How does an antibody grip a surface where positive charges, negative charges and greasy side chains lie side by side, spread over helices and loops? That was the problem posed by this site on a YbgC/FadM family acyl-CoA thioesterase from Polyangiaceae.

The target: MAAPDQKQPPPAHLTSRMTLSVRFCETDLMGIVHHANYLTYFEAGRVDWLHRRGISYEKWVEMGIHLPVVEAKLRYRKAARFDETLVVETTCAEVSRVTVRFSYRIVRGADVICEGETLLACVGNELAPKRLPPEIAAVFRSPETV

The starting antibody Fv: VH: QVQLQESGPGLVKPSETLSLTCTVSGFSIRGYLLHWVRQAPGKGLEWLGVINYSGMTLYNTPFTSRLTISVDTSKNQFSLKLSSVTAADTAVYYCARQWLNAFDHWGQGTLVTVSS VL: EIVLTQSPDFQSVTPKEKVTITCRASQSVDVFLHWYQQKPDQSPKLLIKHASELQSGIPSRFSGSGSGTDFTLTINSLEAEDAATYYCQQSESRSLTFGQGTKLEIK

This is the structural model for those sequences.
Amino acid sequence: MAAPDQKQPPPAHLTSRMTLSVRFCETDLMGIVHHANYLTYFEAGRVDWLHRRGISYEKWVEMGIHLPVVEAKLRYRKAARFDETLVVETTCAEVSRVTVRFSYRIVRGADVICEGETLLACVGNELAPKRLPPEIAAVFRSPETV
Amino acid sequence: QVQLQESGPGLVKPSETLSLTCTVSGFSIRGYLLHWVRQAPGKGLEWLGVINYSGMTLYNTPFTSRLTISVDTSKNQFSLKLSSVTAADTAVYYCARQWLNAFDHWGQGTLVTVSS
Amino acid sequence: EIVLTQSPDFQSVTPKEKVTITCRASQSVDVFLHWYQQKPDQSPKLLIKHASELQSGIPSRFSGSGSGTDFTLTINSLEAEDAATYYCQQSESRSLTFGQGTKLEIK
């Protein structure tokens, strides 16, 4: 019997929220956030997610661990404009021995502005595939401490 | 080598504010979470709260109205203020560093006695 | 709040014996359970993280096991220097808690 192709939702404690204000330089001639800038909001959310669990990218680089984004998916729902306040909801959706998948939901009040995912691959200093150390993998399953 | 050291007055009068500083060396406080934990004489360990380098905090629920934790990254220090103390706040106070979910380094602790 | 209950509270032990200390959580903490050793008049020292991962520099006679609600710290072939109080601590909840402690003394 083949296993069903089902994904269970991530536990609620794997989500962290970060607030940002849209800067003028992030908007286009239509006055709305340029579609590519949502990736920088995802990155800010991911960095915040790690910081709340006591991790910085600088420290991981010292350990010889790098997590480049290798795949990104976005879906744009509504426009956002200069000086609007957005909340980036970042969730660690999946962790494997060699990858981490984050999902994102950007909201303005009750409005969903953008949704997406990034897949990050674990690599060493020479960009060769590297297995995620177990203690690091455990952090991706951990609740925020702050 | 990693070191944390608590400092501050060892005696505090009831109703006053207990104030401690943890000075760290051998590591940058960026990339770690920094905690205060206390231990009343003859009793177990009690977690008080946590701070990161940017000043984000979380306090244990019984202390939310009395506890302030702050950080000074330029001095490589973080601090504790506990207001309106009573004899029940007499304890050894530890600062500790969290790495990957566990407290991997602790200060040596400082006894604070609340007494008239 | 997640309550951690250790057993026993106290144990008098003979060198070279195997010692087992348990920690039971009031609700699941997954593997986010850590063990510390505290010798008299000293600060706590991390022994085991994430239920079973031995901290660097800790002797291999220490081991941990369990997940969910039931956890065990084992000391194989106890040494005199292991006389101490042992604490479990959970980090599954943002409100971190410690067990009440287990004191080991040498006979």
């Amino acid at each position: 019997m083949a296993a069903p192709d089902q994904k269970q939702p991530p536990p609620a404690h794997l989500t962290s929220r970060m607030t940002l204000s849209v800067r003028f330089c992030e908007t286009d001639l239509m006055g709305i956030v340029h579609h590519a800038n949502y990736l920088t909001y995802f990155e800010a959310g991911r960095v915040d997610w790690l910081h709340r669990r006591g991790i910085s990218y600088e420290k991981w680089v010292e350990m010889g661990i790098h997590l480049p984004v290798v795949e990104a998916k976005l879906r744009y729902r509504k426009a956002a404009r200069f000086d609007e306040t957005l909340v980036v909801e970042t969730t660690c959706a999946e962790v494997s021995r060699v990858t981490v998948r984050f999902s994102y939901r950007i909201v303005r009040g009750a409005d969903v502005i953008c949704e997406g995912e990034t897949l990050l691959a674990c690599v060493g200093n020479e960009l060769a595939p590297k297995r995620l150390p177990p203690e690091i993998a455990a952090v991706f399953r951990s609740p925020e401490t702050v | 080598q990693v070191q944390l050291q608590e400092s501050g007055p060892g005696l505090v009068k009831p109703s006053e504010t207990l104030s401690l500083t943890c000075t760290v060396s051998g590591f940058s406080i960026r990339g770690y979470l920094l905690h205060w934990v206390r231990q009343a004489p003859g009793k177990g360990l009690e977690w008080l709260g946590v701070i990161n380098y940017s000043g984000m905090t979380l306090y244990n629920t019984p202390f939310t109205s009395r506890l302030t934790i702050s950080v000074d990254t330029s001095k490589n220090q973080f601090s504790l203020k506990l207001s309106s103390v009573t004899a029940a706040d007499t304890a050894v106070y530890y600062c500790a560093r969290q790495w990957l979910n566990a407290f991997d380094h602790w200060g040596q602790g400082t006894l604070v006695t609340v007494s008239s | 709040e997640i309550v951690l209950t250790q057993s026993p509270d106290f144990q008098s032990v003979t060198p070279k014996e195997k010692v087992t200390i348990t920690c039971r959580a009031s609700q699941s903490v997954d593997v986010f359970l850590h063990w510390y050793q505290q010798k008299p008049d000293q600060s706590p020292k991390l022994l085991i993280k994430h239920a079973s991962e031995l901290q660097s520099g800790i002797p291999s006679r220490f081991s941990g096991s369990g997940s969910g609600t039931d956890f065990t710290l084992t000391i194989n072939s106890l040494e005199a220097e292991d006389a101490a109080t042992y604490y479990c601590q959970q980090s599954e909840s943002r409100s971190l808690t410690f067990g009440q402690g287990t004191k080991l003394e040498i006979k």

Every structure here was modeled, and every verdict on binding is a prediction drawn from those models, with nothing measured. Antibody residues carry H: or L: for the heavy or light chain and are numbered sequentially along each, while target residues have no prefix. Each mutant was built on and compared with the best design so far, called the template.

The first mutant combined H:W99Y, a smaller aromatic in CDR-H3, with L:E92D, a shorter acid in CDR-L3. The starting design had no reliable placement on the target, so neither old residue had assignable contacts. Predicted engagement of the target waned. The mutant could not be placed reliably either, leaving the decline unexplained, and the start remained the template.

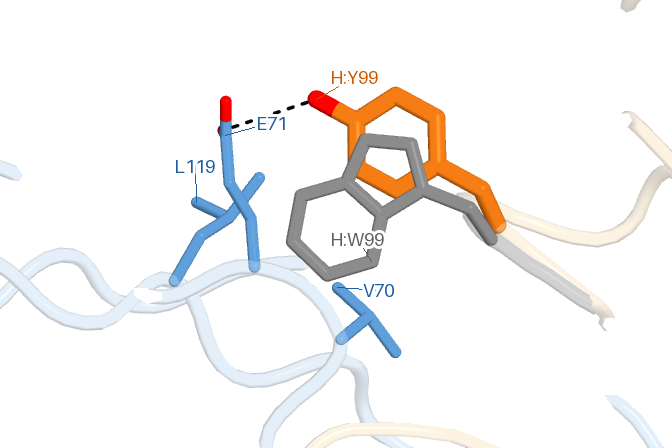
H:W99Y near target V70, E71 and L119, with the old binder laid onto the new pose, the old side chain gray, the new one orange and target residues blue. Throughout, dashed lines are the polar contacts of just the one model drawn; the text goes by what most predictions agree on, which may be fewer bonds.

H:G31D put a short acidic side chain in CDR-H1, replacing a glycine whose contacts were likewise unknown. This mutant showed far better predicted binding and became the template. The model now settled on a definite complex, in which H:D31 rested against S56 and hydrogen-bonded to it. That bond, beyond the reach of a residue with no side chain, may have anchored the loop well enough to outweigh the nearby negative charge of E58.

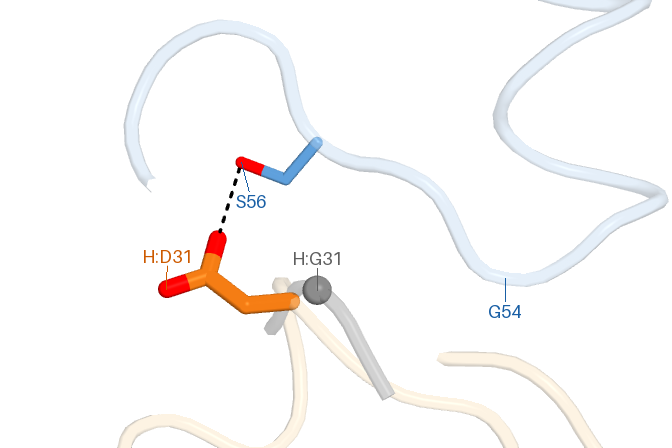
H:G31D beside target G54 and S56.

Next came H:L33T together with L:R94K. The CDR-H1 leucine had nestled against R53, G54, T145 and V146, while the CDR-L3 arginine made a salt bridge with E144 and a hydrogen bond to the backbone of V146. With this pair, the antibody was predicted to hold the target much less firmly, and both mutations were dropped. No trustworthy pose remained. Threonine offers less hydrophobic surface than leucine, and lysine fewer hydrogen-bonding options than arginine, so either could have been responsible.

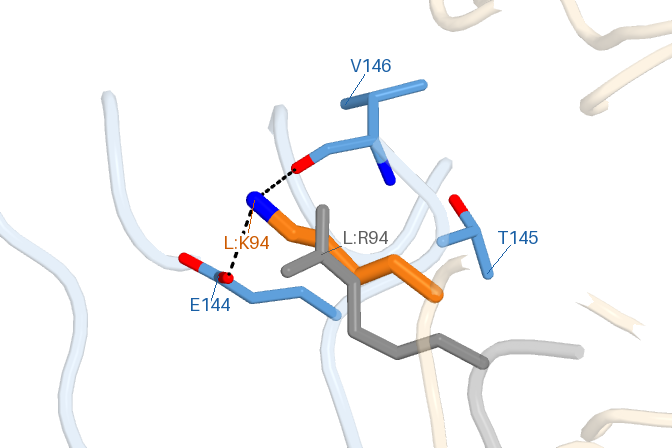
L:R94K with target E144, T145 and V146.

In CDR-H2, H:M56E replaced a methionine that leaned on R52. The model indicated that the mutation favored complex formation, and it was kept. H:E56 formed a salt bridge with that same arginine, suggesting that a side chain of similar reach did more here when it also carried the complementary charge.

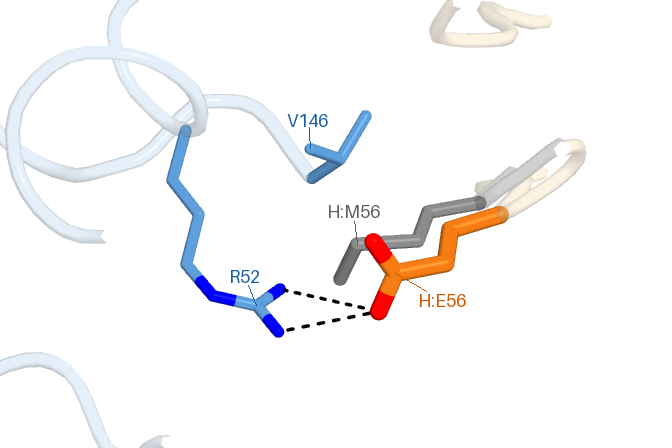
H:M56E with target R52 and V146.

H:L58I was paired with L:E92Y. Both old residues sat at the fringe of the interface, the CDR-H2 leucine grazing T145 and the glutamate just brushing H13 and P143 of the target. Computed engagement intensified, and both mutations entered the template. H:I58 now pressed against V146, and the ring of L:Y92 lay on P143. Isoleucine branches closer to the backbone than leucine, and aromatic rings pair well with proline, so closer nonpolar contact was a plausible cause, though the credit could not be divided.

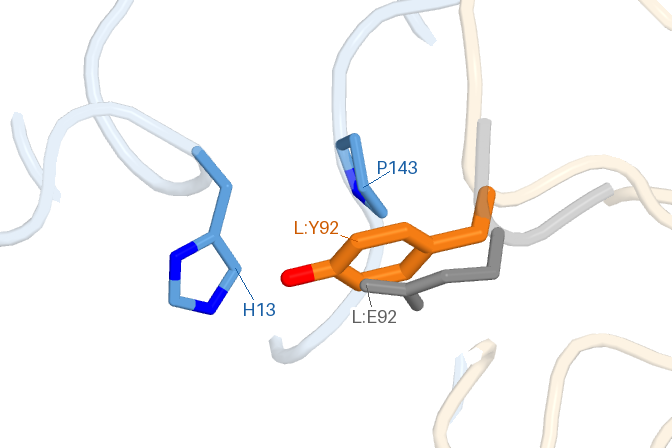
L:E92Y beside target H13 and P143.

H:N101W exchanged a CDR-H3 asparagine, which hydrogen-bonded to S142, for tryptophan. The mutant showed far poorer predicted binding and was set aside. It had no dependable pose from which to read new contacts, but the large indole probably sacrificed the hydrogen bond and crowded a space suited to a small amide.

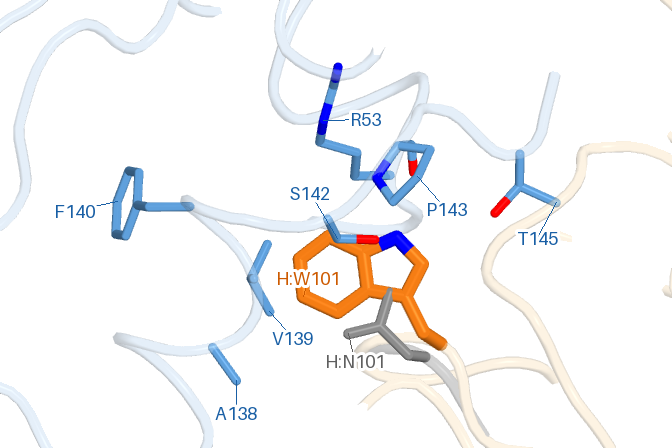
H:N101W laid onto the earlier design's pose, among target residues including R53, V139, S142 and T145.

Another mutant combined H:I58L, restoring leucine where isoleucine touched V146, with L:F32Y in CDR-L1, where phenylalanine lay across A138, R141, S142 and P143. With these mutations, the modeled antibody held the target less firmly, so the template stood. L:Y32 hydrogen-bonded to the backbone of A138 and R141, and H:Y32 gained a bond to K59. However, both L:Y32 and L:Y92 lacked the earlier contact with P143, and H:L58 only skimmed T145. The lost packing may have outweighed the new bonds, although neither mutation was tested alone.

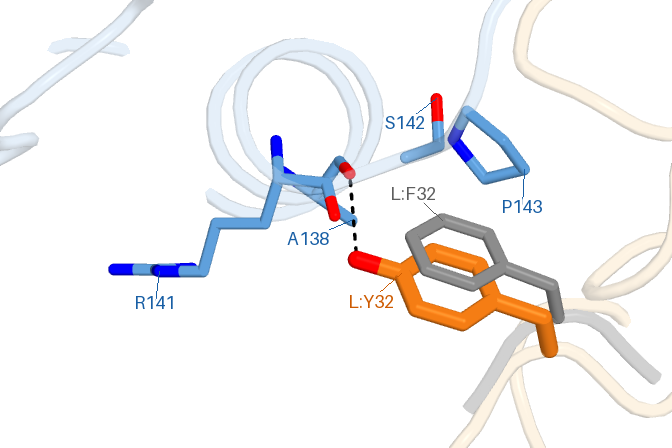
L:F32Y with target A138, R141, S142 and P143.

H:L100W enlarged a CDR-H3 leucine that sat among I55, E135, I136 and V139. The mutation was predicted to strongly disfavor complex formation and was not kept. The antibody could no longer be placed with confidence. Those neighbors were mostly hydrophobic, but they presumably left too little room for a rigid double ring.

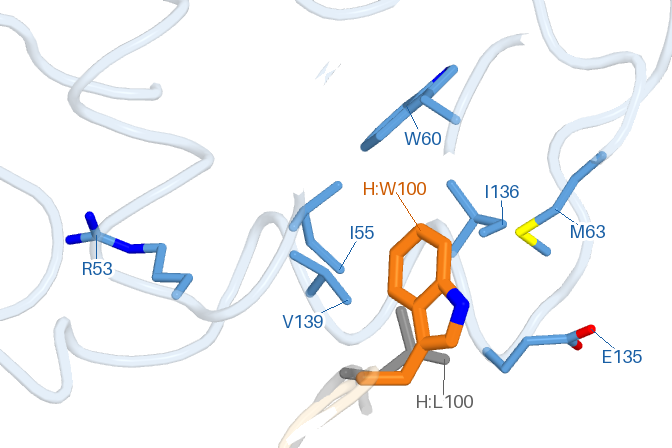
H:L100W among target residues including I55, E135, I136 and V139.

In CDR-L2, L:H50K replaced a histidine in contact with E135 and A138. Predicted engagement weakened, and the histidine stayed. The lysine made no salt bridge with E135 and scarcely reached A138. The whole pose shifted: H:Y53 met S56 and L:F32 met target H13, but H:D31 lost its hold on S56, and L:R94 moved near the like-charged R52. The compact histidine ring may have helped seat the antibody in a way that a flexible lysine could not.

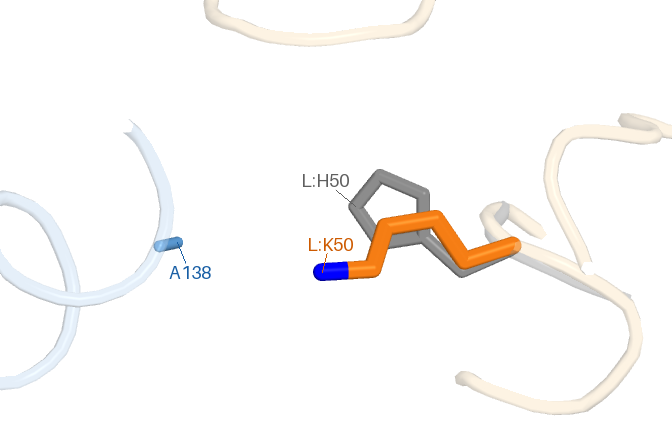
L:H50K near target A138, with the old binder laid onto the new pose.

H:L33S placed serine where the template's leucine touched G54, T145 and V146. This mutant showed much poorer binding in the prediction and was discarded. No convincing complex emerged. Because this was a single mutation, it pointed to the leucine itself, whose nonpolar bulk probably bridged two target segments far apart in sequence.

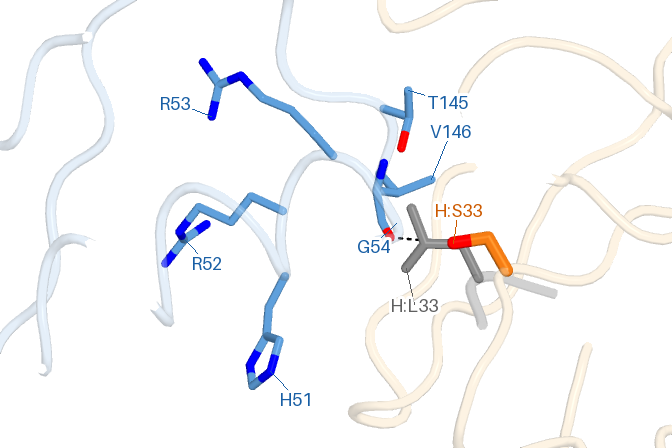
H:L33S with target residues including R53, G54, T145 and V146.

H:N101Y put tyrosine in place of the asparagine bonded to S142. With it, the antibody was expected to hold the target far less firmly, and the template was unchanged. The pose became uncertain, as it had with tryptophan. Tyrosine can form hydrogen bonds, but its hydroxyl sits at the far end of a ring, so size and geometry were the likely trouble in both cases.

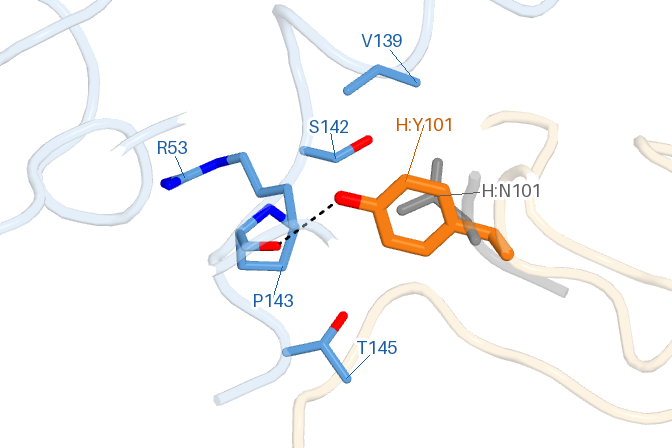
H:N101Y with target R53, V139, S142, P143 and T145.

H:L100R introduced a positive charge at the leucine surrounded by I55, E135, I136 and V139. By the model's estimate, this heavily disfavored complex formation, and leucine was retained. There was no reliable pose to show whether arginine could pair with E135. Taken with the tryptophan result, this suggested a spot that suited a medium-sized hydrophobe and resisted larger side chains, charged or not.

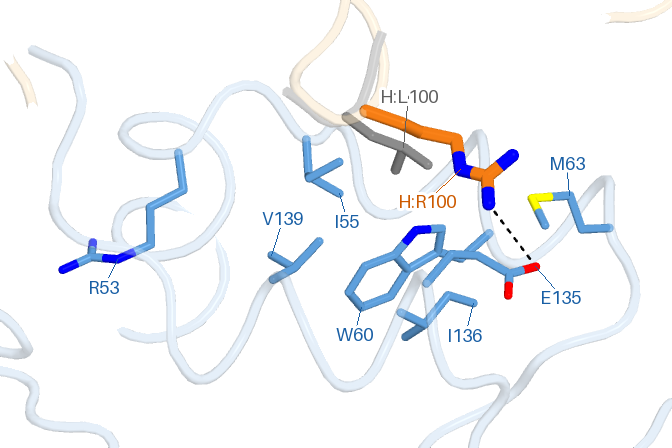
H:L100R among target residues including I55, E135, I136 and V139.

L:E53I replaced a CDR-L2 glutamate that lay against E135, acid beside acid. Predicted engagement intensified sharply, and this mutant became the template. L:I53 made contact with both P134 and E135. Elsewhere, H:Q98 gained a hydrogen bond to the backbone of R53, while H:W99 let go of M63 and H:L100 of I136 and V139. Trading charge repulsion for nonpolar contact was the likeliest source of the gain.

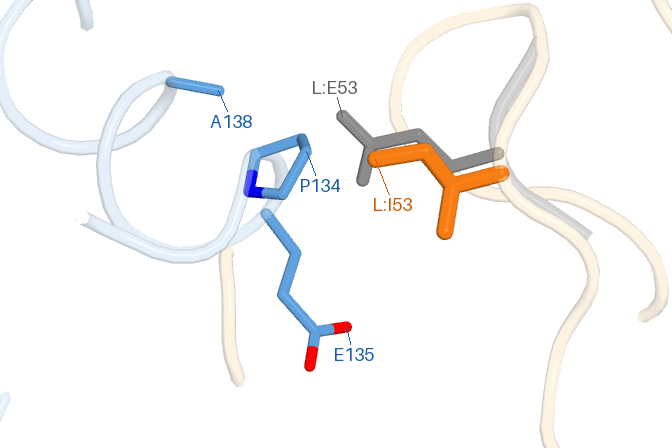
L:E53I with target P134, E135 and A138.

H:L33D substituted aspartate for the leucine resting on G54, T145 and V146. The mutant showed far poorer computed binding and was not carried forward. H:D33 did hydrogen-bond to T145, as did H:Y32 to K59 and H:Y53 to target H51, and H:L100 regained I136. Yet H:D31 lost S56 and H:V50 lost T145. As with serine, a small polar side chain seemed unable to replace leucine's packing.

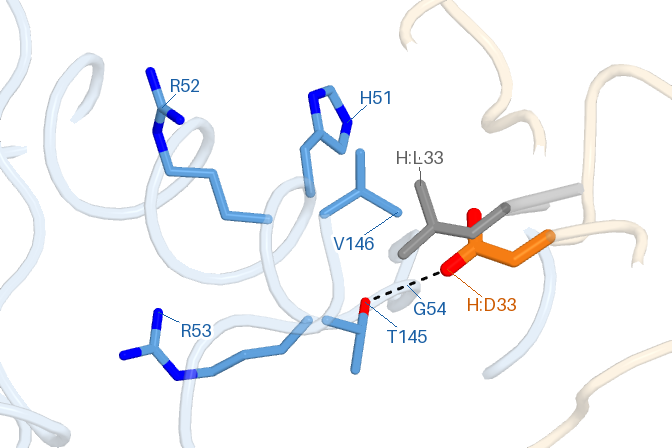
H:L33D with target residues including H51, G54, T145 and V146.

The best design overall carried H:G31D, H:M56E, H:L58I, L:E92Y and L:E53I. It had a confidently modeled interface and far better predicted binding than the start.

Its sequence: VH: QVQLQESGPGLVKPSETLSLTCTVSGFSIRDYLLHWVRQAPGKGLEWLGVINYSGETIYNTPFTSRLTISVDTSKNQFSLKLSSVTAADTAVYYCARQWLNAFDHWGQGTLVTVSS VL: EIVLTQSPDFQSVTPKEKVTITCRASQSVDVFLHWYQQKPDQSPKLLIKHASILQSGIPSRFSGSGSGTDFTLTINSLEAEDAATYYCQQSYSRSLTFGQGTKLEIK

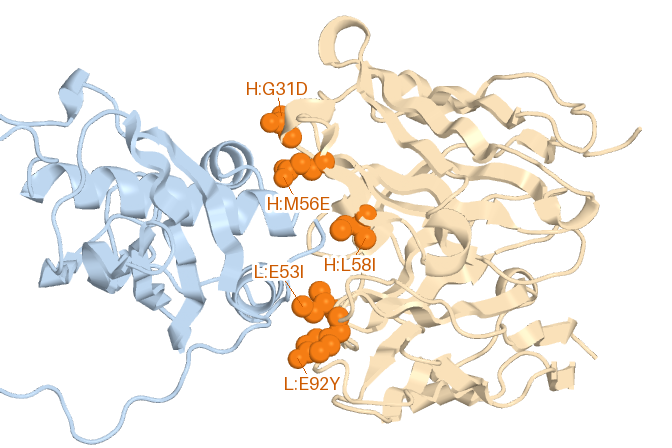
The final complex, with the target pale blue, the antibody pale orange and the side chains that differ from the start as orange spheres.

So what did this target want? At the center, the predictions favored leucines at H:L33 and H:L100 and a small amide at H:N101, bonded to S142. Around them, they favored acids at H:D31, for a hydrogen bond to S56, and H:E56, for a salt bridge to R52, along with a neutral hydrophobe at L:I53 beside P134 and E135. A ring at L:H50 fared better than lysine, and branched H:I58 and aromatic L:Y92 were favored as a pair.

The final model also laid the rings of H:W99 and L:F32 against the target's helices and formed salt bridges from L:D30 to R141, L:K49 to E135 and L:R94 to E144, though none of these was tested in isolation. The predictions argued against small polar replacements for H:L33, bulky ones for H:L100 or H:N101, an acid facing E135, and hydrogen bonds bought at the cost of close packing.